# An antibody Fv against nitrogen regulatory protein P-II

The target is nitrogen regulatory protein P-II from Treponema.

Target sequence: MFRAEIIANNSVQDDIIEVLEENIPGILYTIQPLAHGRGGNDYKLGSGTWPETNFILVSYIDDEDKDSVRAIIAAVKKRFPDEGIKLFFVRAED

Starting Fv, with each chain numbered sequentially: VH: EVKLLESGPGLVAPSESLSITCTISGFQATNIRISWIRQPPGKGLEWLGVIYRDGGADFNSLFKSRLSITRDNSKSQVFLEMDSLQTDDTAMYYCAKTQVVFPISYWGQGTSVTVSS VL: EIVMTQSPKFMSTSIGDRVNITCKATQNIDTDLTWYQQKPGQSPQALIFLASVRATGVPARFTGSGSGTDFTLTINNVKSEDLADYFCLQNEQLPLTFGSGTKLEIK

A model of the two together, with the target as the first chain:
Amino acid sequence: MFRAEIIANNSVQDDIIEVLEENIPGILYTIQPLAHGRGGNDYKLGSGTWPETNFILVSYIDDEDKDSVRAIIAAVKKRFPDEGIKLFFVRAED
Amino acid sequence: EVKLLESGPGLVAPSESLSITCTISGFQATNIRISWIRQPPGKGLEWLGVIYRDGGADFNSLFKSRLSITRDNSKSQVFLEMDSLQTDDTAMYYCAKTQVVFPISYWGQGTSVTVSS
Amino acid sequence: EIVMTQSPKFMSTSIGDRVNITCKATQNIDTDLTWYQQKPGQSPQALIFLASVRATGVPARFTGSGSGTDFTLTINNVKSEDLADYFCLQNEQLPLTFGSGTKLEIK
């Protein structure tokens, strides 16, 4: 199994949850809804937000869902190119 | 699970207006995007427009002058209104759930509208 | 607007056959293409989104491929329940536009 870790701007939280719930049936996740951090080397002044506010979504997924999650998040990044969206996988066992 | 049910007038006279209600049910019903699509008999599908979570809307330019799409989140309803109907507006009308990477992920059952004198 | 050209318009096939249905876009849509199945008397159902990702509950015999302007839906080992209309939809830009559809008939 993998731990999927999504760190993204709060502005895209609802969209990410919607696509995951619709495409990974029964997906379980935990959200840390207010996180502060420095994303990559991105520093966004044009949105009127400073400092940048993120959420962290953590989900433990089966191995067969990993590629679907990757494709879904890549498609979300395409729709929100100016938002910070990062996906990490960590191999896990319960 | 989201359920979508269209309710419309069935029969409309030419030059009159159409009003269709999409009723949304389920735990996530109040914050979804809804597209309207129609299918004329024996013809292809036509996208009419979308209403976003915040009540903003985008329309197909072919219909924009005659369309209004609104929502009432307290009733979990989305409304399609179309003016100046003609016989070629006869179609099955659908409301459908739209998401950012899955443009039309779930379709309602559709409601038939016939424009005839 | 982006025009989606779908072919064939009609296909008659036998159970167990392999079927290919194509959609061609008038401009680059990357992988922003969804395939739908509409069985007689039913609403459309999503089969494939993002050109190649199967929707929940869709059998593995349905596969999608392509990117850019040329896309293919493949149905392997056709079954009697596959009698339906099939069509594509692009979502690279508004207005959303559909292919004209393919009626699949089983001999």

All structures and binding outcomes here are computed, and none has been tested by experiment.

## The tip of CDR-H3

The first variant pairs H:V101I with H:F102Y, and its predicted effect on binding is favorable. (H: and L: mark the binder's heavy and light chains; target residues have no prefix.) H:V101 rests against V19, A75 and V76, a nonpolar patch formed by two helices. Isoleucine keeps these contacts and also reaches I72, as does L:F49. H:F102 only grazes N23, whereas tyrosine forms a hydrogen bond with it. Either fuller packing or the new bond could account for the gain. Both substitutions enter the parent sequence, the best design so far, on which each new variant is built.

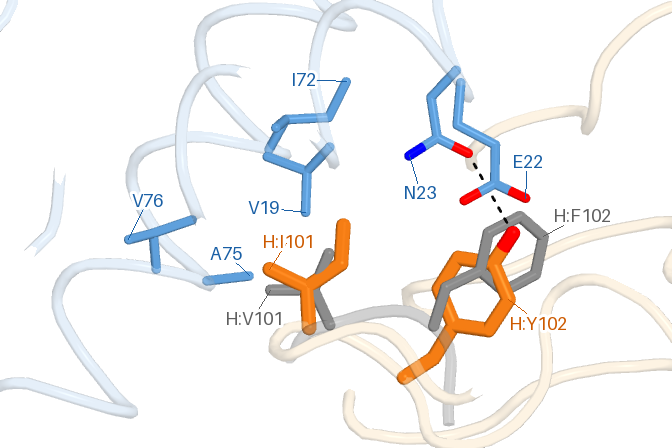
H:V101I and H:F102Y beside V19, E22, N23, I72, A75 and V76, with old side chains gray, new ones orange and target residues blue. Each close-up shows one of several predicted models, with close polar atoms joined by dashes; the discussion ignores those that don't recur across predictions.

For the H:P103L variant, predicted affinity rises relative to the parent sequence. Proline makes no lasting contact with the target, and leucine merely brushes N23. Meanwhile, the H:K97 salt bridge to E18, the H:Q99 contact with V19 and the H:S105 hydrogen bond to E22 disappear. The contacts therefore do not explain the gain, although removing proline's backbone constraint may let the loop settle differently. H:L103 is carried forward.

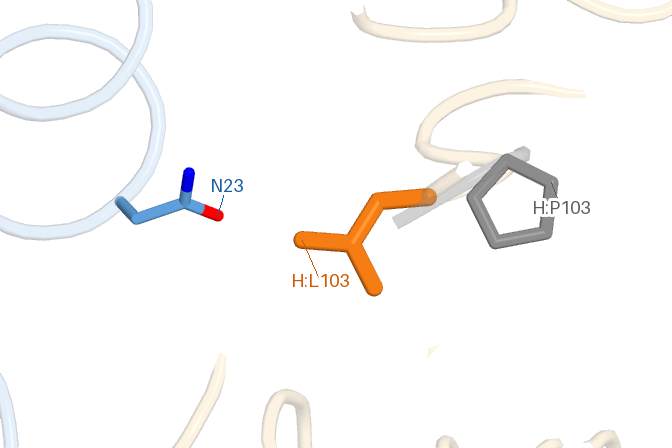
H:P103L near N23, with the old binder superimposed on the new pose.

## The helical face from A71 to R79

As far as predicted binding goes, L:L50K is severely detrimental. In the parent sequence, this CDR-L2 leucine lies against A71 and I72. Lysine touches A71 and A75 instead, bringing a charge to a surface with no side chain to compensate it. The same helix also carries the positive K78 and R79, so both desolvation and repulsion are plausible costs. Leucine stays.

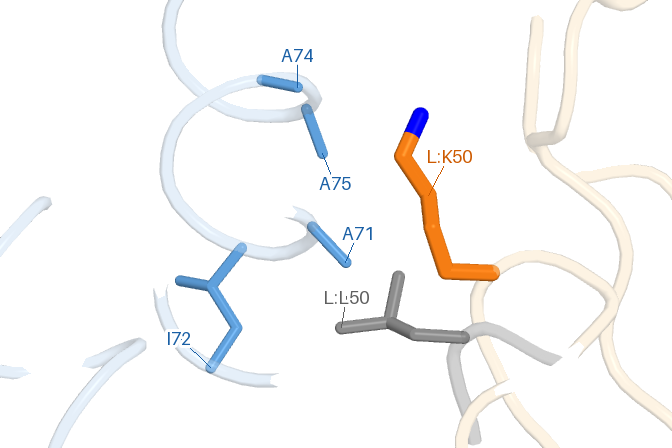
L:L50K beside A71, I72, A74 and A75.

On this prediction, H:I101L would make binding weaker. Leucine preserves the contacts with V19, A75 and V76 and adds R79, so lost contacts cannot be the reason. Because the two residues are isomers, shape is the likely issue: isoleucine branches next to the backbone and may fit the patch more snugly. H:I101 is retained.

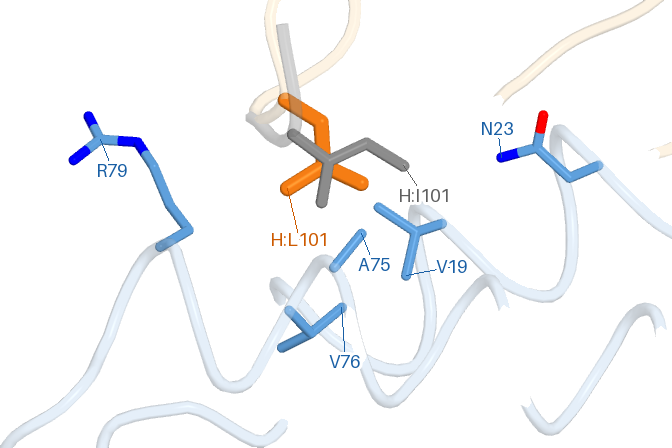
H:I101L among V19, N23, A75, V76 and R79.

With L:D32K, modelled binding deteriorates. The CDR-L1 aspartate forms a salt bridge with K78; lysine leans on A75 and places its own positive charge near K78. The neighboring L:D30 also loses its bridge to K78, and L:L50 loses contact with A71. New CDR-H3 contacts with E18, V19 and R79 evidently do not compensate for what is probably a repulsive pairing. The aspartate stays.

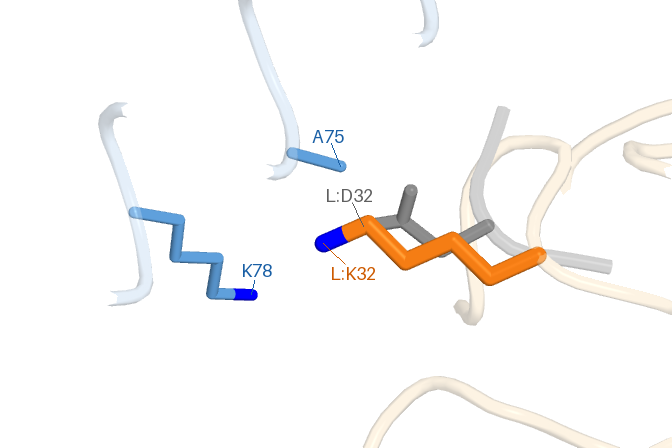
L:D32K next to A75 and K78.

Carrying H:Y102F, the binder is essentially unchanged in predicted binding. In the current parent sequence, the tyrosine lies against R79, and phenylalanine does the same. The hydroxyl thus appears dispensable. This hints that H:V101I mattered more in the first variant, though the loop has changed since then. The parent sequence keeps tyrosine.

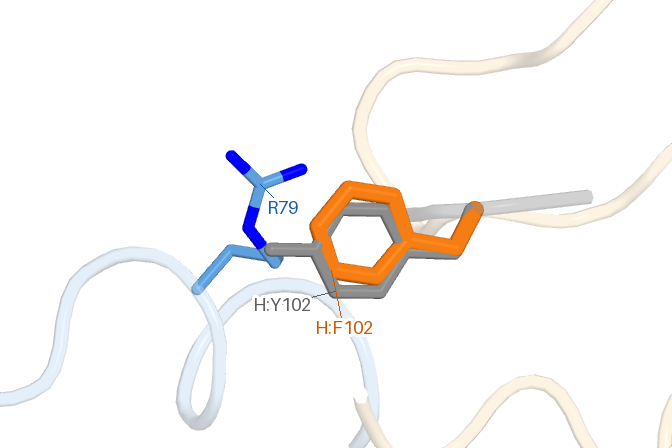
H:Y102F against R79.

The combination of H:I101V and L:L50G is computed to be unfavorable. Valine still meets V19, A75 and V76 and also touches R79, but glycine has no side chain to replace the leucine's contacts with A71 and I72. Both substitutions remove nonpolar bulk from the same helical face, which probably loosens the packing. Their separate costs are unknown, and neither is kept.

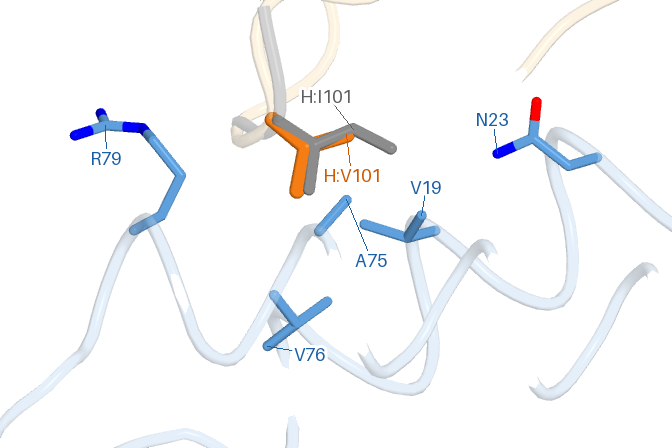
H:I101V among V19, N23, A75, V76 and R79.

## Around the charged residues D15, E18, K78 and R79

For the variant with H:R53T and H:Y102R, predicted affinity stays about level. Threonine gives up the CDR-H2 salt bridge to E18, and H:R33 loses its bridge to D15. H:R102 lies against R79 as tyrosine does, despite the like charges, perhaps because flat guanidinium groups can stack. Unless the two effects offset each other, both positions are tolerant. The parent sequence stands.

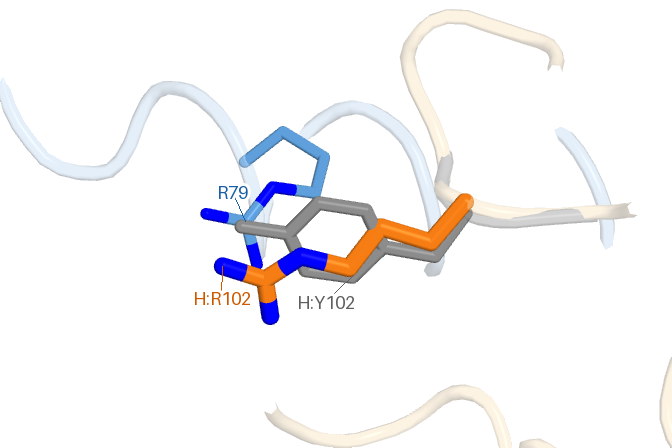
H:Y102R beside R79.

For modelled binding, H:R33L together with L:D30S is roughly neutral. Leucine abandons the arginine's salt bridges to D15 and E18. Serine replaces a salt bridge to K78 with a hydrogen bond, and H:V100 gains a backbone hydrogen bond to R79. Salt bridges exposed to water often contribute little net energy, which may explain the tolerance. Neither substitution is adopted.

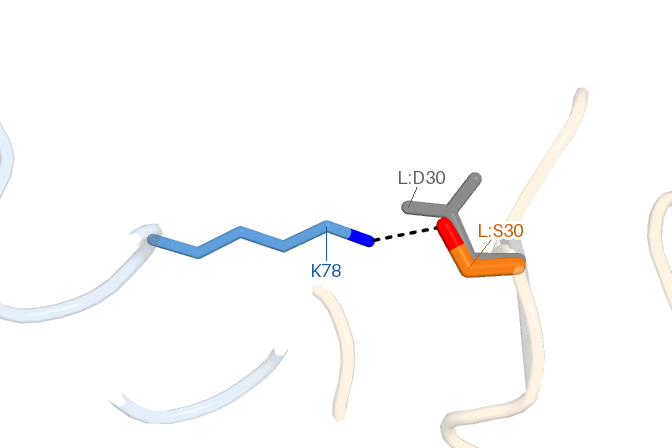
L:D30S beside K78.

H:V100S is expected to weaken binding. Valine fits against D15 and F80. Serine keeps the D15 contact, hydrogen-bonds to E18 and adds backbone bonds involving E18 and R79, but it no longer reaches F80. The likely lesson is that polar bonds, which must compete with water, do not repay the loss of nonpolar packing against this ring. Valine remains.

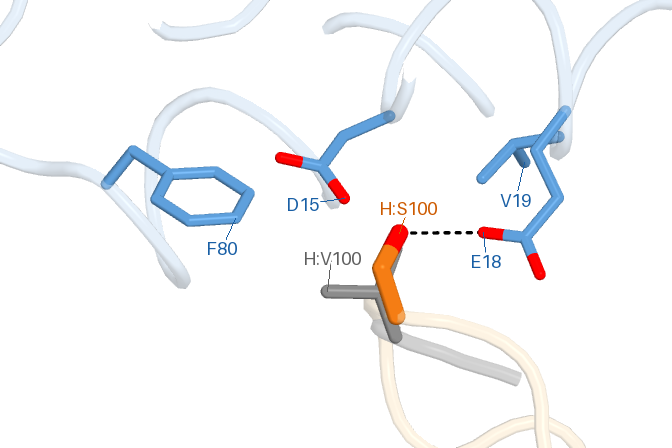
H:V100S among D15, E18, V19 and F80.

With L:D32N, predicted binding persists about unchanged. The salt bridge to K78 gives way to glancing contacts with A75 and K78, and H:Q99 loses its hydrogen bond to E22. The comparison with L:D32K is informative: removing the negative charge is tolerated, so the lysine's penalty probably comes from its positive charge or greater length. The parent sequence keeps L:D32.

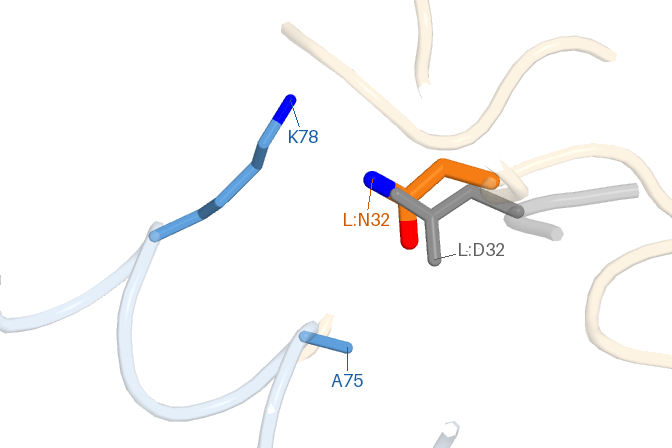
L:D32N near A75 and K78.

Carrying L:E92K, the binder is impaired in predicted binding. This CDR-L3 glutamate lies along K78, forms a salt bridge with it and makes a backbone hydrogen bond to R79. Lysine holds none of these contacts, while CDR-H3 gains some hydrogen bonds and loses another. As at L:D32, a positive side chain seems poorly suited to the neighborhood of K78. Glutamate stays.

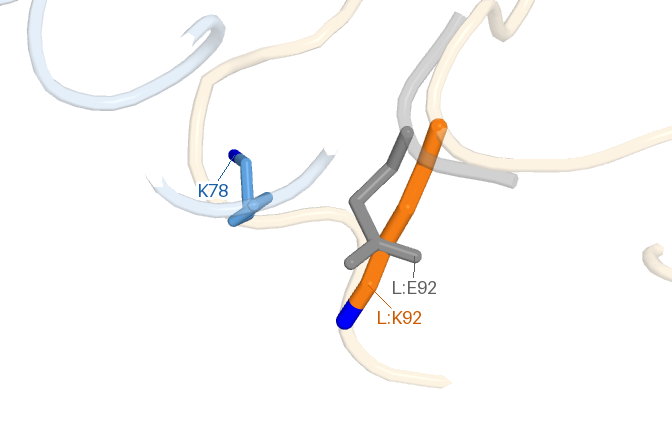
L:E92K near K78.

The pairing of H:R33N with H:V100Y is computed to be strongly unfavorable. Asparagine loses the bridges to D15 and E18, while tyrosine leaves D15 and lies against R79 and F80. Because the earlier variant containing H:R33L tolerates the loss of those bridges, suspicion falls on the tyrosine, which may be too bulky here. Neither substitution is tested alone, however, and both are discarded.

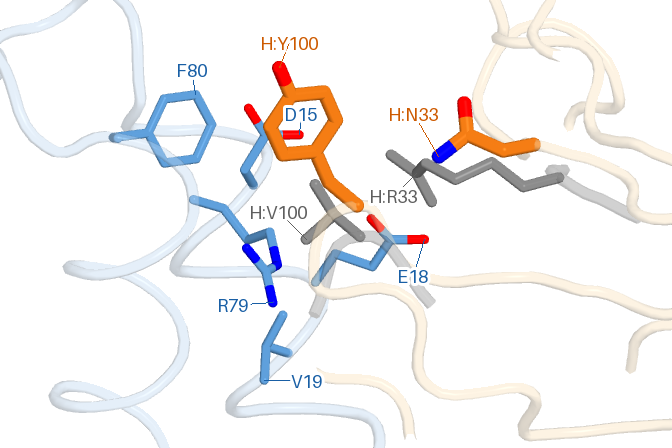
H:V100Y and H:R33N with D15, E18, V19, R79 and F80.

## The periphery in CDR-H1 and CDR-L3

For the variant with H:A29F and L:N91T, predicted affinity rises. Neither alanine nor phenylalanine at H:29 has a stable contact with the target, and threonine gives up the asparagine's faint contact with R79. Elsewhere, H:K97 regains its bridge to E18 and H:Q99 settles against E18 and V19, while the bridges from H:R53 to E18 and from L:E92 to K78 vanish. The benefit seems indirect, perhaps through loop positioning, and cannot be assigned to either substitution. Both enter the parent sequence.

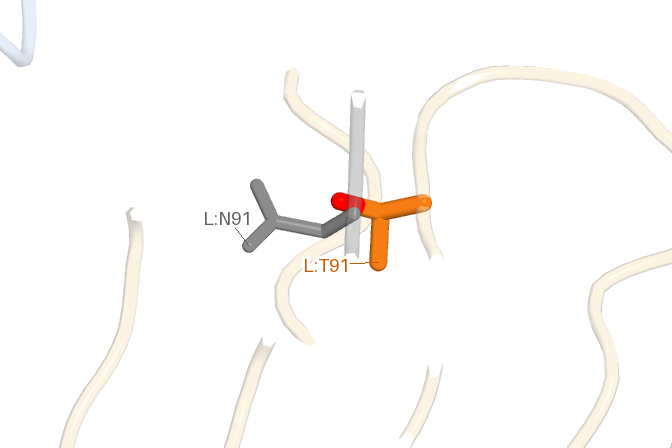
L:N91T, with no target residue close enough to be drawn.

As far as predicted binding goes, H:Q28K with L:Q93E is about neutral. Neither position engages the target before or after substitution. The bridge from L:E92 to K78 returns without an evident benefit, and the parent sequence is retained.

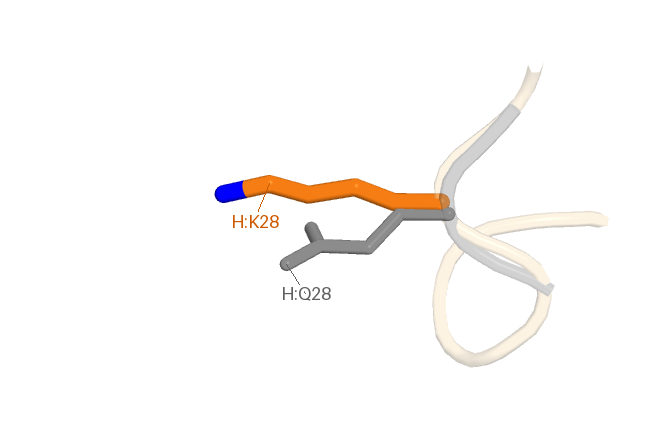
H:Q28K, with no target residue near enough to be drawn.

## The resulting interface

The best design carries H:A29F, H:V101I, H:F102Y, H:P103L and L:N91T. Its modelled interface is confident, and it is predicted to bind far better than the starting Fv.

Final sequence: VH: EVKLLESGPGLVAPSESLSITCTISGFQFTNIRISWIRQPPGKGLEWLGVIYRDGGADFNSLFKSRLSITRDNSKSQVFLEMDSLQTDDTAMYYCAKTQVIYLISYWGQGTSVTVSS VL: EIVMTQSPKFMSTSIGDRVNITCKATQNIDTDLTWYQQKPGQSPQALIFLASVRATGVPARFTGSGSGTDFTLTINNVKSEDLADYFCLQTEQLPLTFGSGTKLEIK

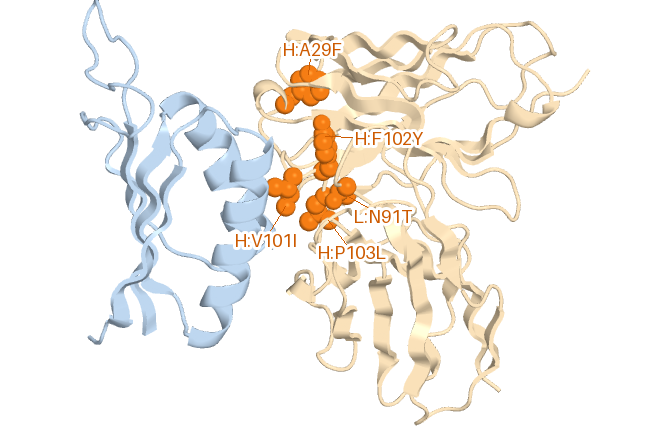
The whole final complex, with the target pale blue, the binder pale orange and side chains that differ from the start as orange spheres.

The predictions favor well-fitted nonpolar side chains at the center of the site. H:101 covers V19, A75 and V76, with isoleucine preferred to leucine. L:L50 covers A71, I72 and A75, supported by L:F49. At H:100, a compact valine against F80 does better than serine, and the variant containing tyrosine fares poorly. H:102 is more permissive, with either tyrosine or phenylalanine lying against R79, and H:103 favors leucine over proline.

Around this center, H:K97 and H:Q99 engage E18 and E22, though neither is tested by substitution. H:R33 and H:R53 pair with the acidic D15 and E18 region, and L:D30 and L:D32 with K78, but each of these salt bridges appears replaceable. Near K78, the predictions favor acidic or neutral polar side chains. They argue against lysine at L:32, L:50 or L:92, and against trading central nonpolar packing for extra hydrogen bonds.